Student: The target is ribosome maturation factor RimM from an Oscillospiraceae bacterium.

Target sequence: MEPDEACMAKQQYLECGMAASTHGVRGTLRLESWCDTPATLAALKTLYRKTSDGAFVPMKVRAASVQKNMVLVSFEELSTLEEAIPFKGTVFYADRNDIRKKRGDVFVADLIGLNVTDAESGEVYGTLSEVISPGGRDIYVVDDVRGGQFMIPVVAEFVREIVTEGEREGIYVSLIEGMRE

Starting minibinder: RRFRRRRSRRRRFRRHGNIAFIRFEEADSDDEIVELLKEILSFLKDDPPLYRIMKNIFRRFLEKKRRQ

Computed backbone of the complex, before any changes:
Amino acid sequence: MEPDEACMAKQQYLECGMAASTHGVRGTLRLESWCDTPATLAALKTLYRKTSDGAFVPMKVRAASVQKNMVLVSFEELSTLEEAIPFKGTVFYADRNDIRKKRGDVFVADLIGLNVTDAESGEVYGTLSEVISPGGRDIYVVDDVRGGQFMIPVVAEFVREIVTEGEREGIYVSLIEGMRE
Amino acid sequence: RRFRRRRSRRRRFRRHGNIAFIRFEEADSDDEIVELLKEILSFLKDDPPLYRIMKNIFRRFLEKKRRQ
């Protein structure tokens, strides 16, 4: 396929939360936040829902506020409890261009599938399968080209460079003996 | 449902959503890395294959640290 590279290189819509419950009787939903902080979710002016055929439908935010680790969101198109109830369990998405990132921030979505390459030798060890964070400590889970998986704790000693665009796109690592087993 | 389903330990730990960030602000000291690895091990003890891998990484990092 000769894709439009701007459209096919990265996910445009990123999972940002899920409606866990309704709130009140005027159509507000209580969202579990999947952003780094609930404030990031609460600042978004438009959220998107994914239809069964894969399209993204905008839902304009009327008001949003942080409630502990959750976000209360009122949408312009939802005015009653009855209208809100069907949205329980709905995963909401954000347009990546609506998310402010600090220098050095990397979306997890942009890492999945990247080659994991030795920073010194250039050997490709595999591809990033997922990021897990037991106890809030990020670990890369890598699908090894030899089969199976191995794990890399995400610290500068082991993860030397992350390049998310261009010819050198990849995750560059320095492994220690036994890490790849 | 009355049956309790065992959750995958890895799925419980997955960073949700595509918006979560990974950030490298500064290198951790060796002591900070040791404490990080200990904490990771405590969350993985019910996943023997992953626990074994991380324990080996921890041991080898300690060996490297002591040689320096």
């Amino acid at each position: 396929m000769e894709p439009d590279e701007a459209c096919m290189a990265k996910q445009q819509y990123l999972e940002c939360g899920m409606a866990a419950s309704t709130h009140g009787v005027r159509g507000t939903l209580r969202l579990e936040s999947w952003c780094d902080t609930p404030a990031t979710l609460a600042a978004l002016k438009t959220l998107y829902r994914k239809t069964s055929d894969g399209a993204f439908v905008p839902m304009k935010v009327r008001a949003a506020s942080v409630q502990k680790n959750m976000v209360l969101v009122s949408f312009e198109e939802l005015s009653t409890l009855e209208e809100a109830i069907p949205f329980k369990g709905t995963v909401f998405y954000a347009d990546r261009n609506d998310i402010r990132k600090k220098r050095g921030d990397v979306f997890v979505a942009d890492l999945i599938g990247l080659n994991v390459t030795d920073a010194e030798s250039g050997e490709v060890y595999g591809t990033l399968s997922e990021v897990i964070s037991p106890g809030g400590r990020d670990i890369y889970v890598v699908d090894d080209v030899r089969g199976g998986q191995f794990m890399i704790p995400v610290v500068a000693e082991f993860v030397r460079e992350i390049v998310t665009e261009g010819e050198r796109e990849g995750i560059y690592v320095s492994l220690i003996e036994g890490m790849r087993e | 449902r009355r049956f309790r389903r065992r959750r995958s330990r890895r799925r419980r730990f997955r960073r949700h959503g595509n918006i979560a960030f990974i950030r490298f602000e500064e290198a951790d000291s060796d002591d900070e890395i040791v404490e990080l690895l200990k904490e990771i091990l405590s969350f993985l003890k019910d996943d023997p294959p992953l626990y074994r891998i991380m324990k080996n990484i921890f041991r080898r990092f300690l060996e490297k640290k002591r040689r320096q």

Tutor: Every structure and binding effect here is a prediction, computed from modelled interfaces rather than measured.

Student: Is predicted binding lower or higher after the binder substitutions I22L, N56S and R60T?

Tutor: Lower, so we keep the starting sequence as the working design. I22, in a loop, hydrogen-bonds backbone to backbone with target V106 and nestles against V108, L111, V131 and Y140; leucine only grazes the target. In helix 3, S56 loses a hydrogen bond to target G178, although T60 gains one to E177. Either loss could be responsible.

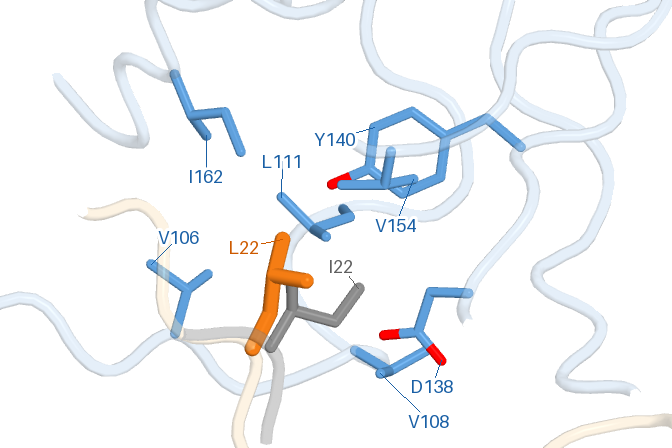
I22L near target V106, V108, L111 and Y140, with the old side chain gray, the new one orange and target residues blue. These views use one predicted model apiece and draw its polar contacts as dashes; the text follows the consensus of the predictions, so the two can differ.

Student: Would A27Y with F61A be expected to mature affinity?

Tutor: No, predicted affinity erodes sharply, and the candidate has no reliable placement. Alanine removes the helix 3 ring that rests on target F158, while tyrosine adds bulk where loop residue A27 brushes target A156. Their effects can't be separated.

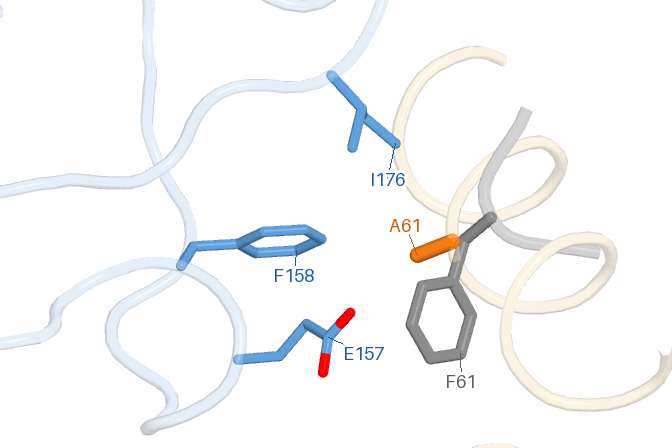
F61A beside target E157, F158 and I176.

Student: Do I40W and K64Y damage modelled binding?

Tutor: They don't; it improves, and this becomes the working design. In helix 2, I40 touches target R137 and I139. Tryptophan also reaches P134 and P153 and hydrogen-bonds to the R137 backbone, so its broad ring plausibly fills this surface better. Y64, in helix 3, gives up a salt bridge to target E157 but stays against I176. The credit belongs to the pair.

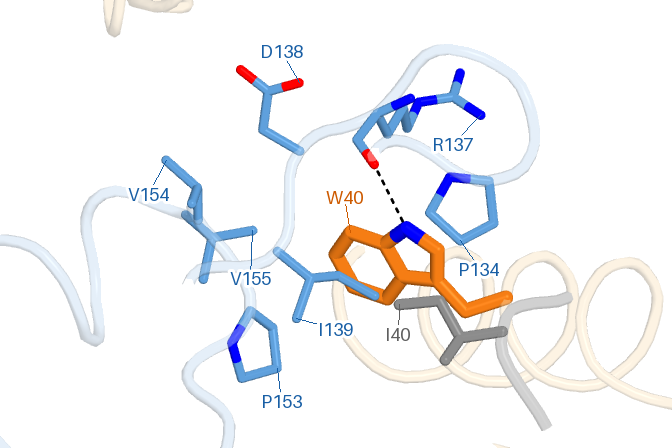
I40W among target P134, R137, I139 and P153.

Student: How does a candidate with R11Y and R15Y compare with the working design?

Tutor: It is predicted to underperform. Loop residue R15 forms salt bridges with target D36 and D138, plus a backbone hydrogen bond with V131. Tyrosine, lacking the positive charge, only leans on target I132. In helix 1, Y11 also loses arginine's contact with target W34.

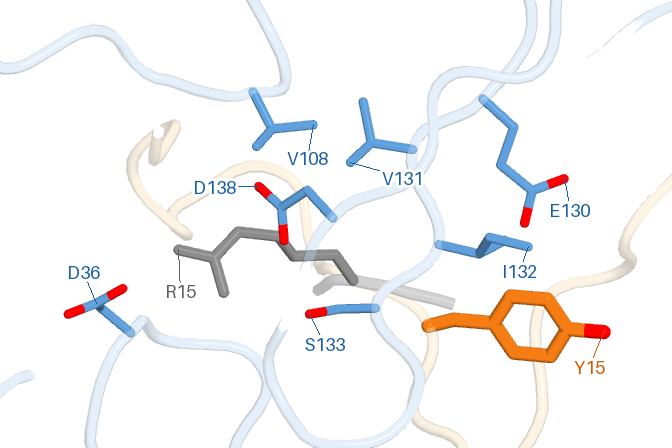
R15Y near target D36, V131, I132 and D138.

Student: Does predicted binding fall or rise with R15G and A20H?

Tutor: It falls. Glycine has no side chain to reach the target's two aspartates and makes no lasting contact. H20 still touches target V108, and its backbone hydrogen bond moves there from V106. Losing arginine seems the likelier cause.

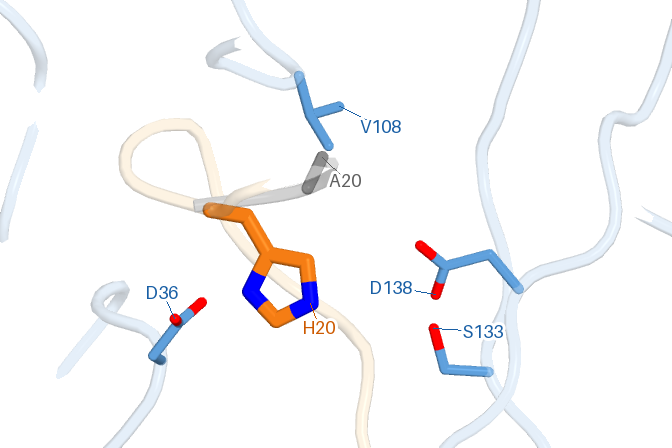
A20H near target D36, V108, S133 and D138, with the old binder overlaid on the new pose.

Student: Would R15P, L44G and L50K count as affinity-maturing?

Tutor: No, expected affinity drops steeply, and the model can't settle on a pose. Proline removes R15's charge and its backbone NH. Glycine strips away L44's contact with target P134 and may loosen helix 2, while lysine puts a charge where L50, in helix 3, meets the target's nonpolar M151. Any of these could hurt.

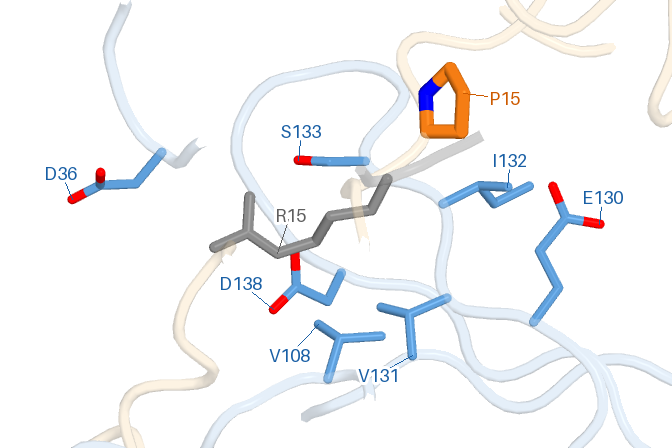
R15P near target D36, V131, S133 and D138.

Student: Are N18G and I22V predicted to harm binding?

Tutor: No, it improves, and both enter the working design. G18 gives up asparagine's packing on target I99 and F107, but neighbouring I19 gains a backbone hydrogen bond with target E15. I22 had come to make only glancing contact; valine restores the backbone bond to target V106 and touches L111. Smaller residues may let this loop settle more closely.

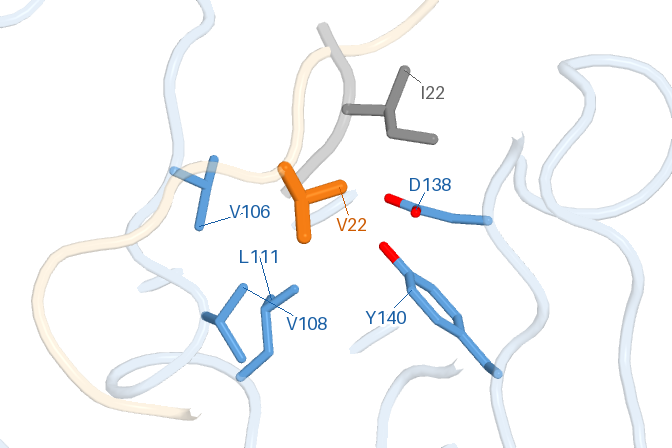
I22V near target V106, V108 and L111, with the old binder overlaid on the new pose.

Student: How do R14K and R15F measure up against the working design?

Tutor: They are predicted to fall far short. K14 picks up a hydrogen bond to the backbone of target D36, but F15 loses both salt bridges and the V131 bond, merely skimming target E130. Every replacement of R15 has fared worse, suggesting that this acidic spot needs the charge, though each came with other substitutions.

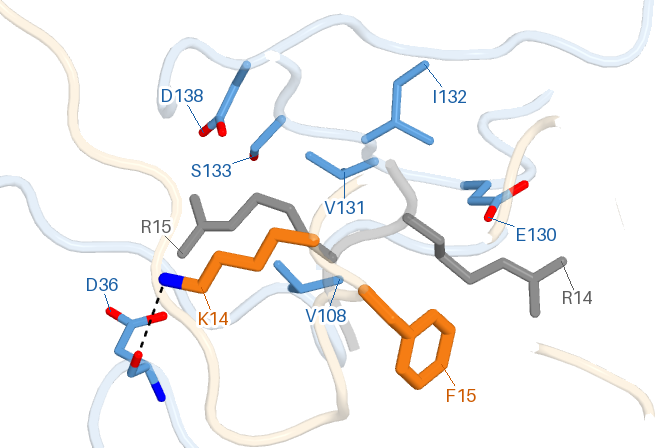
R15F and R14K near target D36, E130, V131 and D138.

Student: Is modelled binding weaker or stronger after F13V and I19H?

Tutor: Weaker. Both lie in the loop. V13 keeps the backbone bond to target S133 but loses the ring's packing on I132 and P134. The more polar H19 leaves target L14, C16, C35 and I99 for D36 and V108, and binder R15 loses its bridge to D36. Reduced nonpolar contact is a plausible cause.

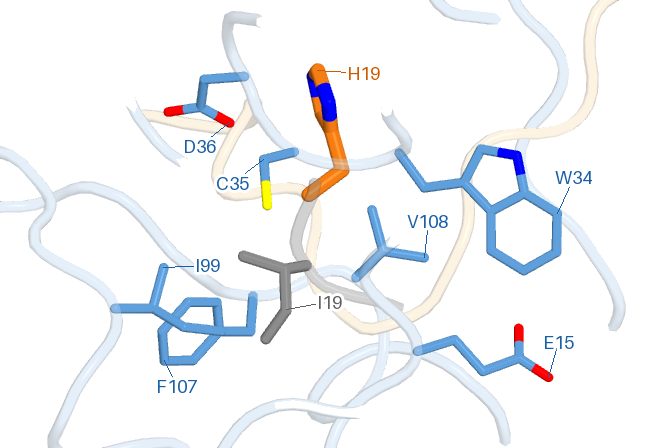
I19H near target C35, D36, I99 and V108.

Student: Should we expect R1L, R14M and G18N to mature affinity?

Tutor: No, it erodes in the prediction. These positions hardly contact the target before or after. With asparagine back at 18, however, binder G17 loses its backbone bond to target A109, and I19 loses those to E15 and D36. Glycine may permit a favorable loop shape, though this doesn't isolate it.

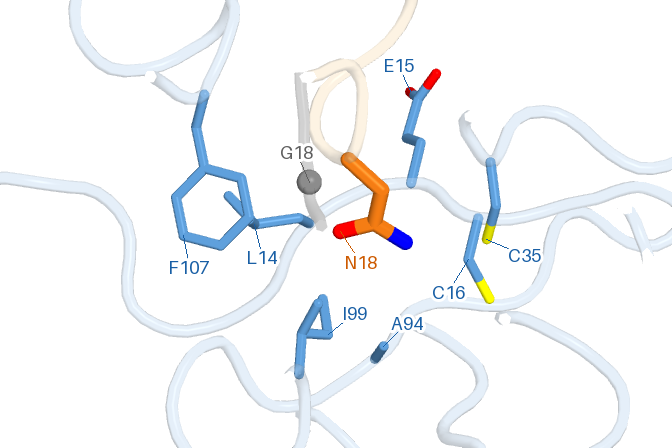
G18N near target L14, E15 and F107, with the old binder overlaid on the new pose.

Student: Do F3H and I33Y hurt predicted binding?

Tutor: They do, badly. F3, near the binder's N-terminus, lies against target Q149 and M151, and histidine holds neither. I33, in helix 2, sits on target V155 and E157, whereas tyrosine only brushes E157, perhaps because it is too bulky there.

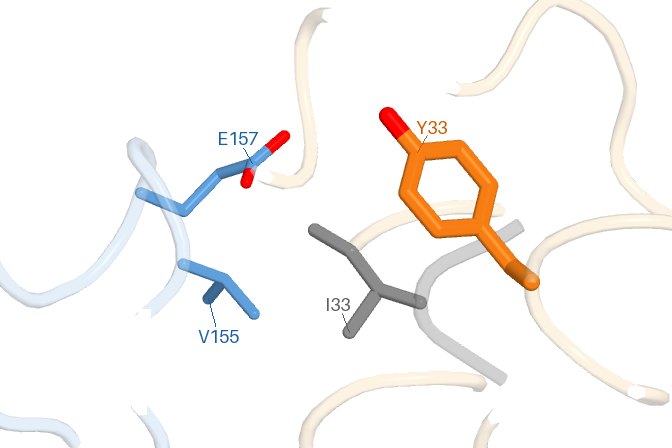
I33Y beside target V155 and E157.

Student: How does a candidate carrying V22A and E25Q compare?

Tutor: It is predicted to roughly match the working design, which stays unchanged. A22 loses target L111 but keeps the V106 backbone bond, which may matter more than its side chain. Loop residue Q25 adds hydrogen bonds to target R137 and V154, while binder R23 trades target D105 for D138. Gains and losses may cancel.

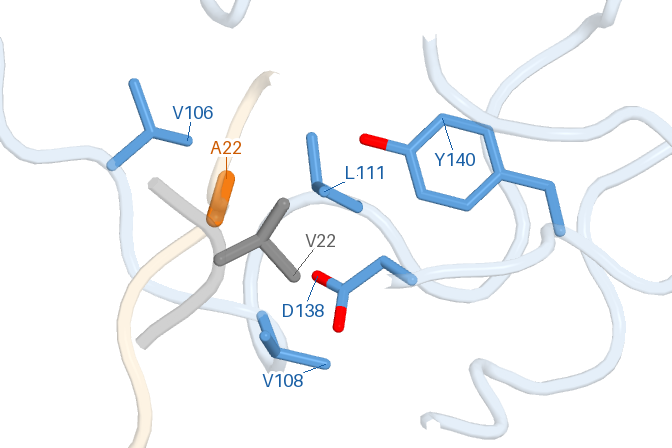
V22A near target V106, V108 and L111.

Student: Is computed binding lower or higher with F3H and F61A?

Tutor: Much lower, with no dependable pose. The binder loses two phenylalanines, one against target Q149 and M151, the other against F158. Both candidates containing F61A fare this way, hinting that the ring anchors helix 3, but F3H has also appeared in another large loss.

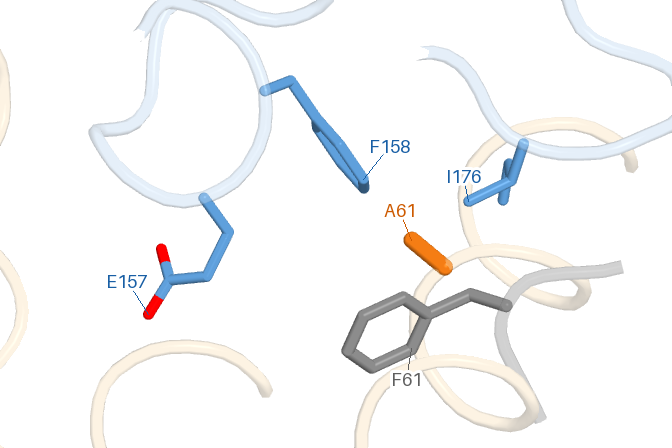
F61A next to target E157, F158 and I176.

Student: Would L50F, I53L and F61Y be considered affinity-maturing?

Tutor: Yes, affinity is predicted to improve, and all three join the working design. They line helix 3. F50 extends beyond target M151 to I132 and V141, L53 stays on M151, and Y61 keeps a ring on F158 while adding I176. Wider nonpolar coverage probably outweighs the backbone bonds lost by binder I19 and F21.

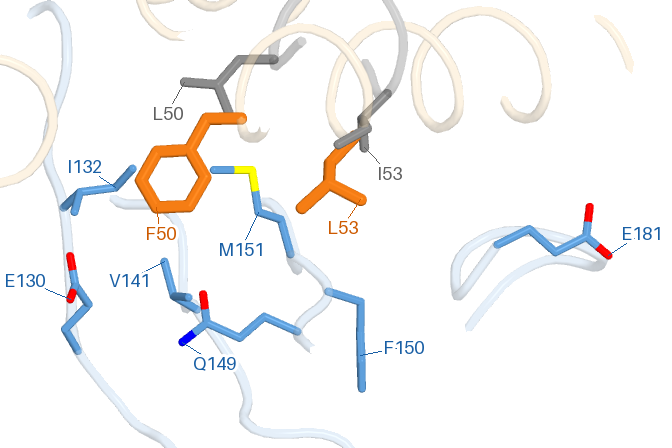
L50F and I53L near target I132, V141 and M151.

Student: Do L44Y and K65H damage binding in the model?

Tutor: They do, severely, leaving no trustworthy pose. Tyrosine may crowd the spot where L44 meets target P134, and the mostly neutral histidine would probably give up the salt bridge from K65, in helix 3, to target E157. The prediction doesn't show which matters more.

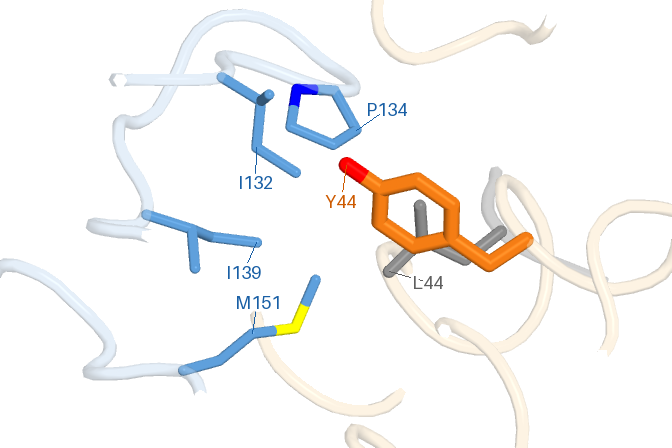
L44Y near target I132, P134, I139 and M151, with the variant overlaid on the earlier design's pose.

Student: Which design is best overall?

Tutor: The one carrying N18G, I22V, I40W, L50F, I53L, F61Y and K64Y. Its interface is confidently modelled, and its predicted binding is far better than the start's.

Its sequence: RRFRRRRSRRRRFRRHGGIAFVRFEEADSDDEIVELLKEWLSFLKDDPPFYRLMKNIFRRYLEYKRRQ

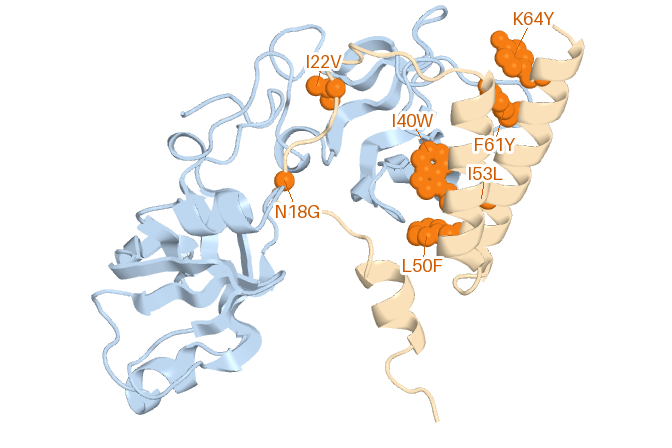
The whole final complex, with the target pale blue, the binder pale orange and side chains that differ from the start as orange spheres.

Student: What does this target want from a binder?

Tutor: With the caveat that no substitution was tried alone, the predictions favor broad nonpolar packing from two helices. Helix 2 does well with tryptophan at 40 over target P134, R137, I139 and P153, flanked by isoleucine at 33 and leucine at 44. Helix 3 suits phenylalanine at 50 against target I132, V141 and M151, and an aromatic ring at 61 against F158 and I176.

In the loop, they favor arginine at 15 between target D36 and D138, nonpolar side chains at 13 and 19, glycine at 18 and a small residue at 22, with backbone hydrogen bonds to target V106, V108, V131 and S133.

They argue against removing the charge at binder position 15, cutting 61 down to alanine, placing tyrosine at 33 or 44, and putting polar or charged side chains at 3, 19 or 50.